Interviewer: What is the target, and where does the binder sit?

Designer: It is a DNA-binding helix-turn-helix domain-containing protein from Gammaproteobacteria, possibly just one domain of it. An antibody Fv is modelled against its helices and a connecting loop. Every structure and binding verdict here comes from computation rather than experiment.

Interviewer: The target sequence is: MVTTGSWIQALQAWADQQLSLGNKGILDEATPLFERTLIDIALKHTAGRRRDAANLLGWGRNTLTRKIKELGTTHSTGAKSE

The starting antibody is: VH: QVQLQQSGAELVKPGASVKLSCKASGYSFRVFEMNWVRQRPEQGLEWIGWILAFFGNTQYNEKFKGKATLTTDTSSSTAYMQLSRLTSEDSAVYFCARDLTITILDYWGQGTLVTVSA VL: DIVMTQSPATLSVTPGDRVSLSCRASQSVGGFLHWYQQKSHESPRLLIKYADELESGIPSRFSGSGSGSDFTLSINSVEPEDVGVYYCQNTKNEPITFGAGTKLELK

Backbone model:
């Protein structure tokens, strides 16, 4: 059985190292990584049914679709692929 | 503008190794898995594995364990695949591709041709 | 490994035709089935996610249906630019597997 403290310890060590190196905006990577991880797991538990996965995550019925789109979107002044 | 720019074609002898590169731009490189896919002549697509630069963890198709090794250089936003002990069976085009979610591959590199000739 | 079987292997069509491409999984993949198009000398291009969700930027003549183990990609009015090979992809289980492809060509 994996203890619940192991991923928190890894997060603490990573964050402390980032801030010690003077890096800023560390949530710009941490937040999407966290959300992608949970979205992937919720989709697996619901066989790809996005509304059910959103419900498992405590989100509104359209939130998961919006989050996936936001995660896949890049900044550009012109045409972009999604 | 997500782009995946792969290294140029390789012509190698049996038994050699090659290291292919895939330079990413236009997105947060570390937080999306980079996948590798092989396409042999007149055959379909074979998934090789992925690497997530944030943690450095990997997952391999069992068929490619011992053949392929995935690494990254975060400072240059570049993913690498080393192919070892090459044989003619390894002659193929190799693609890198970004994982959007659950290994849905939304952006692909242009492919790198590897030719193994006796 | 989940084997993805695509049929037909080759489909010859006339522009304007409505066509359907089949993908069958050796065991249920739920909704974890995705479609790609690969034109000659190009990389694959994502068309459809989760069996039926059209990727942004893909023409509306493409659609997908099915669940479990039987899936269909439909083109309701084929255009000459649709020539290429179409692959289905399983993401239910590792290893991730693709079908052998259906080649769409003009008569």
């Amino acid at each position: 059985m994996v203890t619940t403290g192991s991923w928190i310890q890894a997060l603490q060590a990573w964050a402390d190292q980032q801030l010690s190196l003077g890096n800023k905006g560390i949530l710009d990577e941490a937040t999407p990584l966290f959300e992608r991880t949970l979205i992937d797991i919720a989709l697996k538990h619901t066989a790809g049914r996005r509304r059910d996965a959103a419900n498992l995550l405590g989100w509104g019925r359209n939130t998961l679709t919006r989050k996936i789109k936001e995660l896949g979107t890049t900044h550009s002044t012109g045409a972009k692929s999604e | 503008q997500v782009q995946l720019q792969q290294s140029g074609a390789e012509l190698v002898k049996p038994g050699a190794s090659v290291k292919l590169s895939c330079k990413a731009s236009g997105y947060s490189f570390r937080v999306f898995e980079m996948n590798w896919v092989r396409q042999r002549p007149e055959q379909g697509l074979e998934w090789i594995g992925w690497i997530l630069a944030f943690f450095g963890n990997t997952q391999y198709n069992e068929k490619f364990k011992g053949k392929a090794t995935l690494t990254t250089d975060t400072s240059s936003s570049t993913a690498y695949m080393q192919l070892s002990r090459l044989t003619s069976e390894d002659s193929a085009v190799y693609f890198c591709a970004r994982d959007l979610t659950i290994t849905i591959l939304d952006y692909w590199g242009q492919g790198t041709l590897v030719t193994v000739s006796a | 490994d989940i084997v993805m079987t695509q049929s037909p292997a080759t489909l010859s069509v006339t522009p304007g035709d409505r066509v359907s491409l089949s993908c069958r999984a050796s065991q249920s993949v739920g909704g974890f089935l995705h479609w790609y198009q690969q034109k000659s000398h190009e990389s694959p291009r994502l068309l459809i996610k989760y069996a039926d969700e059209l990727e942004s930027g893909i023409p509306s003549r493409f659609s997908g249906s099915g669940s479990g183990s039987d899936f269909t990609l439909s083109i309701n009015s084929v255009e000459p630019e649709d020539v290429g090979v179409y692959y289905c992809q399983n993401t239910k289980n590792e290893p991730i597997t693709f079908g052998a492809g259906t080649k769409l060509e003009l008569k």

How are residues labelled?

Designer: HC and LC mark the antibody's heavy and light chains, each numbered sequentially. Residues without a chain label are the target's.

Interviewer: Does HC R30Y+F32W make a better binder than the start?

Designer: HC Arg30 forms a salt bridge with Glu29, and HC Phe32 rests against Arg36 and Leu71. The variant is predicted to be a far poorer binder. No reliable pose emerges; losing the charge pair or adding bulk could be responsible.

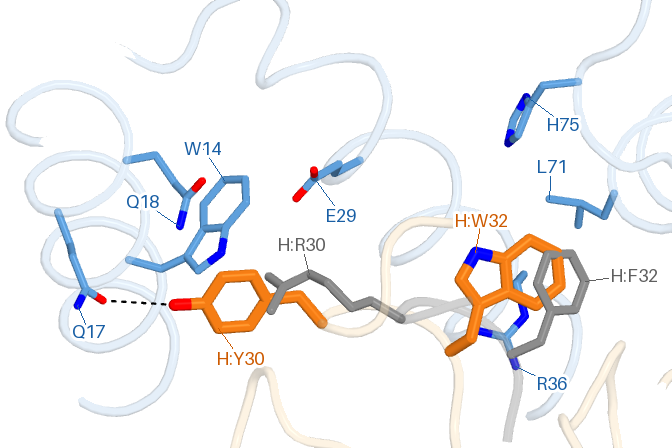
HC R30Y+F32W near Glu29, Arg36 and Leu71, with old side chains gray, new ones orange and target residues blue. Dashes in these pictures mark polar contacts in a single prediction; the description keeps to bonds found in a majority of the models.

Interviewer: Is HC V31K + LC S56K stronger, weaker or unchanged?

Designer: HC Val31 touches Glu29 and Leu33, and its backbone hydrogen-bonds to Arg36; LC Ser56 has no steady contact. Predicted binding is much weaker. The pose is uncertain, but lysine may suit a partly nonpolar spot badly.

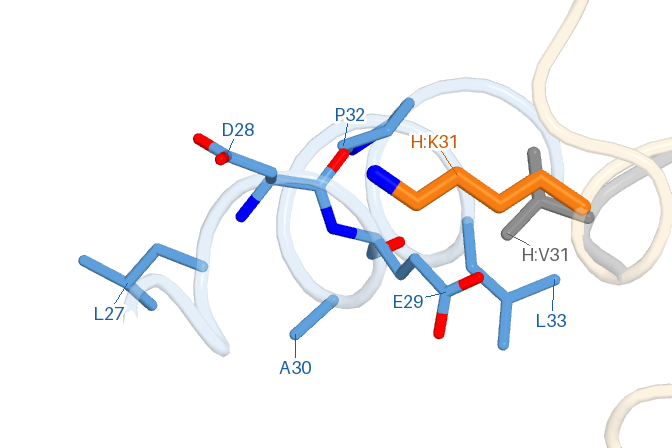
HC V31K laid onto the earlier pose, near Glu29, Pro32 and Leu33.

Interviewer: What does HC F32L do to binding?

Designer: It replaces the ring against Arg36 and Leu71. Predicted binding improves, making this the running best. Leucine keeps the Arg36 contact, HC Leu100 reaches Leu71, and HC Gly26 gains a backbone hydrogen bond with Thr74, although HC Val31 loses its bond to Arg36. The loops may be resettling.

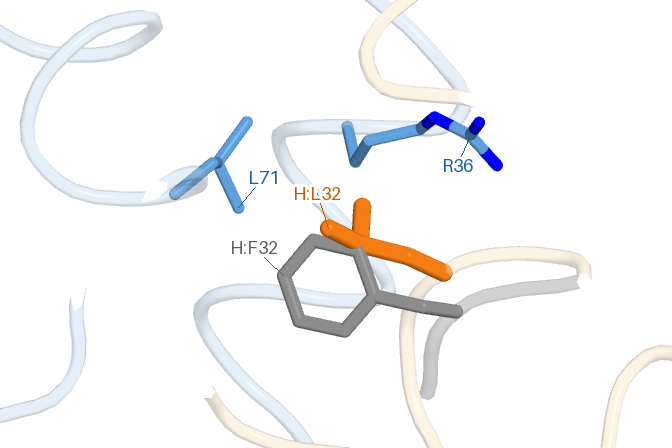
HC F32L beside Arg36 and Leu71.

Interviewer: How does HC I102T + LC E53D compare with the running best?

Designer: HC Ile102 lies against Asp40, Leu43 and Lys44, while LC Glu53 pairs with Arg50. The variant is modelled to bind better, and both edits stay. HC Thr102 touches Asp40 and Leu43, its backbone hydrogen-bonding to Asp40, and LC Asp53 retains the salt bridge. Shorter side chains may fit more comfortably, though neither edit is isolated.

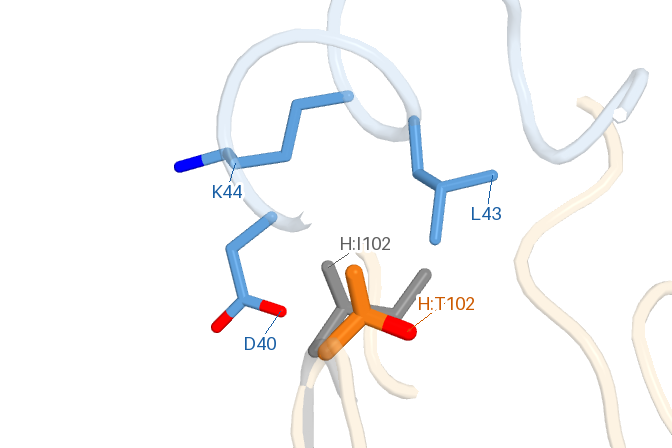
HC I102T beside Asp40, Leu43 and Lys44.

Interviewer: Is HC S28G+D99N+T101W likely to hurt?

Designer: HC Ser28 grazes Thr74, HC Asp99 salt-bridges Arg36, and HC Thr101 meets Leu43 and Ile68. Yes, predicted binding suffers badly. Glycine makes no steady contact and asparagine only brushes Arg36. Tryptophan spreads across Arg36, Ile39, Asp40, Leu43 and Ile68, while HC Leu100 loses Ile68 and Leu71, and HC Thr102 loses Leu43. The large ring may displace its neighbours.

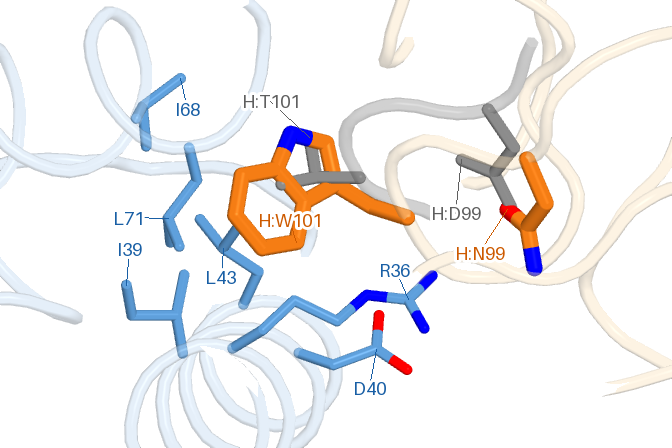
HC D99N+T101W near Arg36, Asp40, Leu43 and Ile68.

Interviewer: Is HC D99N+L100Q + LC F32L a better binder?

Designer: HC Asp99 pairs with Arg36, HC Leu100 contacts Arg36, Ile68 and Leu71, and LC Phe32 covers Lys44 and Ala47. No, it is predicted to be on par. Asparagine skims Arg36 and Asp40, glutamine keeps Ile68, and leucine keeps Ala47. LC Tyr50 gains Leu43, perhaps compensating. The HC Asp99 salt bridge looks dispensable.

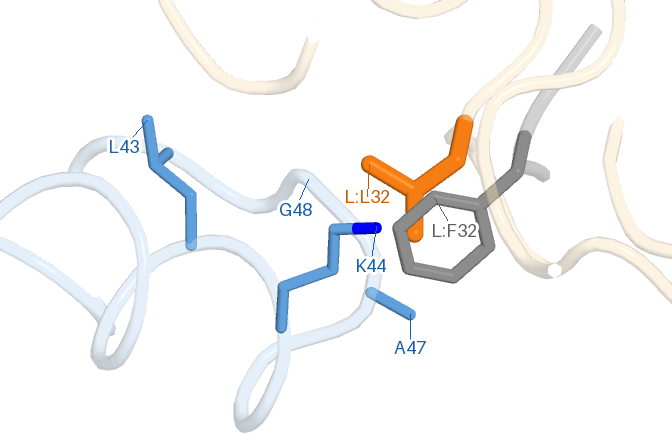
LC F32L near Lys44 and Ala47.

Interviewer: How would you sort HC L32R+L52K + LC F32Y: stronger, weaker or unchanged?

Designer: HC Leu32 touches Arg36, HC Leu52 grazes Leu33, and LC Phe32 meets Lys44 and Ala47. It is computed to be far weaker. No dependable placement results; the added positive charges may be repelled around Arg36.

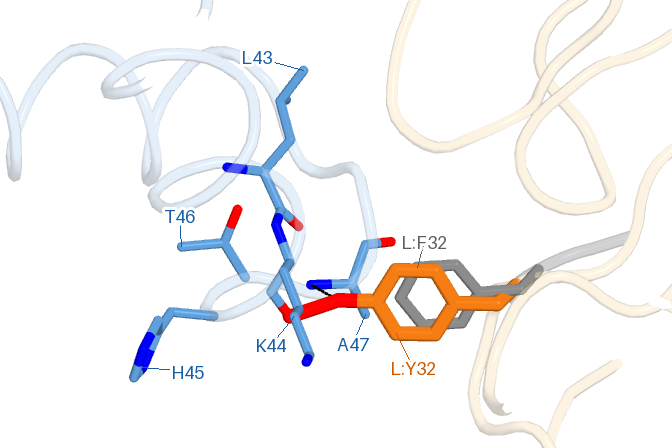
LC F32Y near Leu43, Lys44 and Ala47.

Interviewer: Explain what HC T102N + LC F32A does.

Designer: HC Thr102 contacts Asp40 and Leu43, and LC Phe32 still covers Lys44 and Ala47. Predicted binding stays about the same. Asparagine adds a hydrogen bond to Asp40's backbone but gives up Leu43, while alanine has no lasting contact. Gains and losses may cancel, or the ring may contribute little.

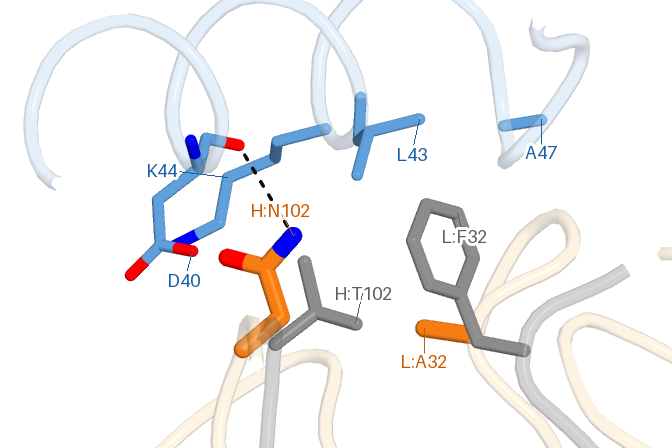
HC T102N + LC F32A near Asp40, Leu43, Lys44 and Ala47.

Interviewer: After HC Y27K+F54L+T101S, how does binding compare?

Designer: HC Tyr27 touches Thr73; HC Phe54 lies against Trp14, Glu29 and Leu33; HC Thr101 meets Leu43 and Ile68. The variant is expected to bind far worse than the running best. Reduced nonpolar contact is a plausible cause, but there is no trustworthy pose to check.

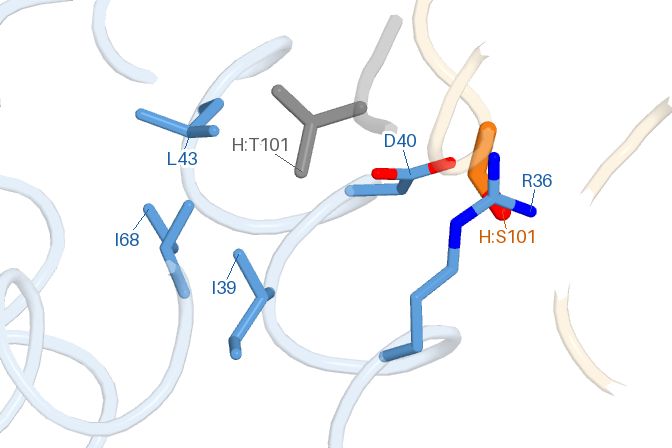
HC T101S laid onto the earlier pose, near Leu43 and Ile68.

Interviewer: Would HC S28T + LC F32L harm the interaction?

Designer: HC Ser28 brushes Thr74, and LC Phe32 rests on Lys44 and Ala47. No, predicted binding is about the same. Threonine reaches Glu29, leucine keeps only Ala47, and HC Asp99 sits near the like-charged Asp40. These shifts may offset one another.

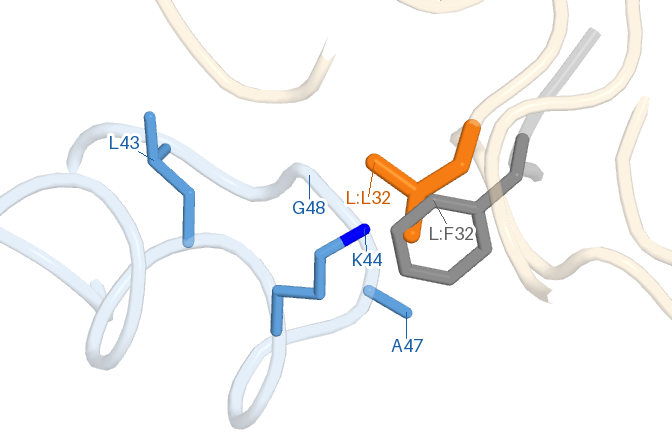
LC F32L beside Leu43, Lys44, Ala47 and Gly48.

Interviewer: Does HC L32F+D99T beat the running best?

Designer: Both old residues contact Arg36, HC Asp99 through a salt bridge and its backbone. Yes, this is the better predicted binder, and both edits carry forward. The restored phenylalanine meets Pro32 and Arg36, and threonine keeps the backbone bond. HC Val31 gains Pro32 and regains its bond to Arg36, while LC Gly31 bonds to Ala47, though some contacts elsewhere lapse. Since leucine wins earlier, the preference at HC position 32 seems to depend on context. Removing a negative charge near Asp40 may help.

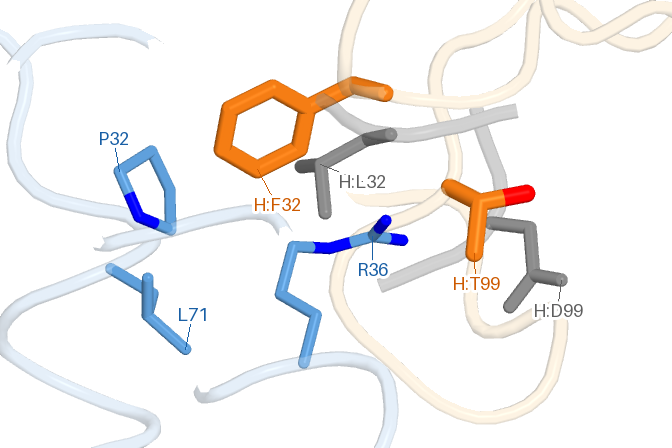
HC L32F+D99T near Pro32, Arg36 and Leu71.

Interviewer: Stronger, weaker or no change for HC F54A + LC G31A?

Designer: HC Phe54 touches Trp14 and Leu33, and LC Gly31 bonds backbone to backbone with Ala47. Essentially no change is predicted. HC Ala54 only grazes Leu33, whereas LC Ala31 keeps its bond and adds contact with Gly48, possibly making up for the missing ring.

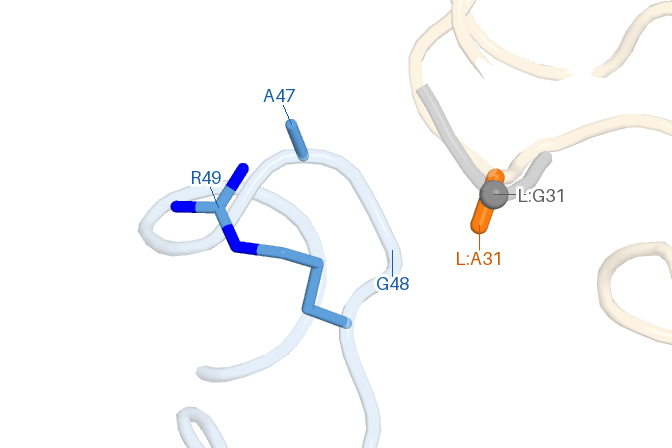
LC G31A beside Ala47, Gly48 and Arg49.

Interviewer: What is the effect of HC F54Y?

Designer: It adds a hydroxyl to the ring against Trp14 and Leu33. That impairs predicted binding. Tyrosine hydrogen-bonds to Trp14 and touches Glu29 and Leu33, but HC Arg30 no longer lies against Glu29. Accommodating the hydroxyl may cost more than its bond returns.

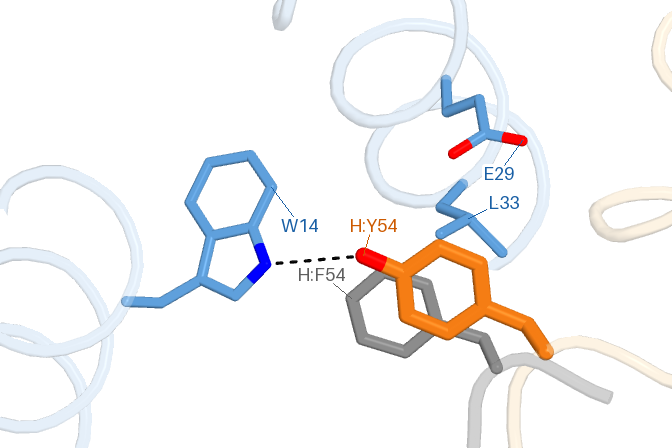
HC F54Y beside Trp14, Glu29 and Leu33.

Interviewer: How does HC R30K+F54T + LC K49F compare?

Designer: HC Arg30 pairs with Glu29, HC Phe54 meets Trp14 and Leu33, and the framework residue LC Lys49 skims Ile68. Modelled binding is worse than the running best's. HC Lys30 keeps the salt bridge, HC Thr54 retains only Leu33, and LC Phe49 reaches Ile68 and Lys69. However, HC Phe55 loses Leu33 and HC Thr99 its bond to Arg36, which may outweigh the gains.

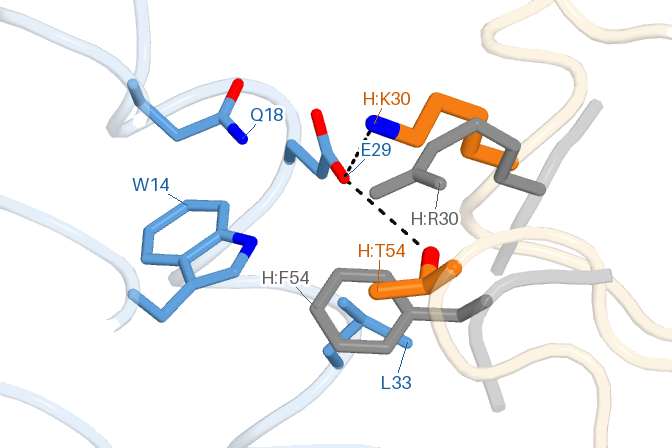
HC R30K+F54T near Trp14, Glu29 and Leu33.

Interviewer: Is HC S28T + LC V29I+G31E likely to hurt?

Designer: HC Ser28 now hydrogen-bonds to Asp28's backbone, LC Val29 brushes Ala47, and LC Gly31 bonds with Ala47. No, it is predicted to help, and the edits are kept. Those contacts persist, while HC Thr28 adds Glu29 and LC Glu31 adds Gly48 and Arg49. Glutamate may suit this positively charged stretch, although it forms no salt bridge and no single edit can take credit.

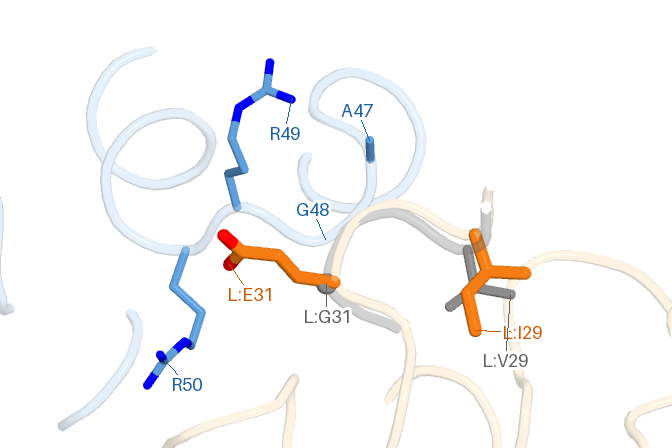
LC V29I+G31E near Ala47, Gly48, Arg49 and Arg50.

Interviewer: Which design is best overall?

Designer: That variant, carrying HC S28T+D99T+I102T and LC V29I+G31E+E53D. It is predicted to bind far better than the start, with a confidently modelled interface. Its sequence is: VH: QVQLQQSGAELVKPGASVKLSCKASGYTFRVFEMNWVRQRPEQGLEWIGWILAFFGNTQYNEKFKGKATLTTDTSSSTAYMQLSRLTSEDSAVYFCARTLTTTILDYWGQGTLVTVSA VL: DIVMTQSPATLSVTPGDRVSLSCRASQSIGEFLHWYQQKSHESPRLLIKYADDLESGIPSRFSGSGSGSDFTLSINSVEPEDVGVYYCQNTKNEPITFGAGTKLELK

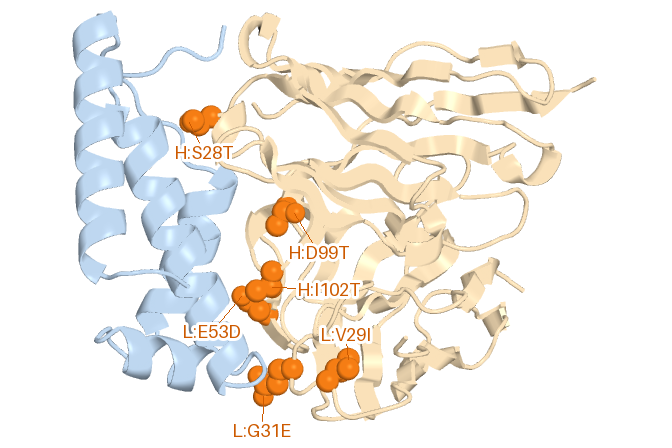
The final complex, with the target pale blue, the binder pale orange and side chains that differ from the start as orange spheres.

Interviewer: What does this target want from a binder?

Designer: The predictions favor surrounding Arg36 with backbone hydrogen bonds from HC Val31, HC Thr99 and HC Leu100, a salt bridge from HC Glu33, and phenylalanine or leucine at HC position 32. Small, neutral polar residues suit HC positions 99 and 102, near Asp40. Nonpolar side chains cover Leu33 through HC Val31, HC Phe54 and HC Phe55, and Ile68 and Leu71 through HC Leu100.

They also favor complementary charges: HC Arg30 at Glu29, LC Asp52 and LC Asp53 at Arg50, and LC Glu31 beside Arg49. LC position 32 appears to tolerate smaller residues.

The predictions disfavor tyrosine at HC position 54. Less certainly, because those edits come in combinations, they discourage great bulk at HC position 101 and new positive charges at HC positions 27, 31, 32 and 52.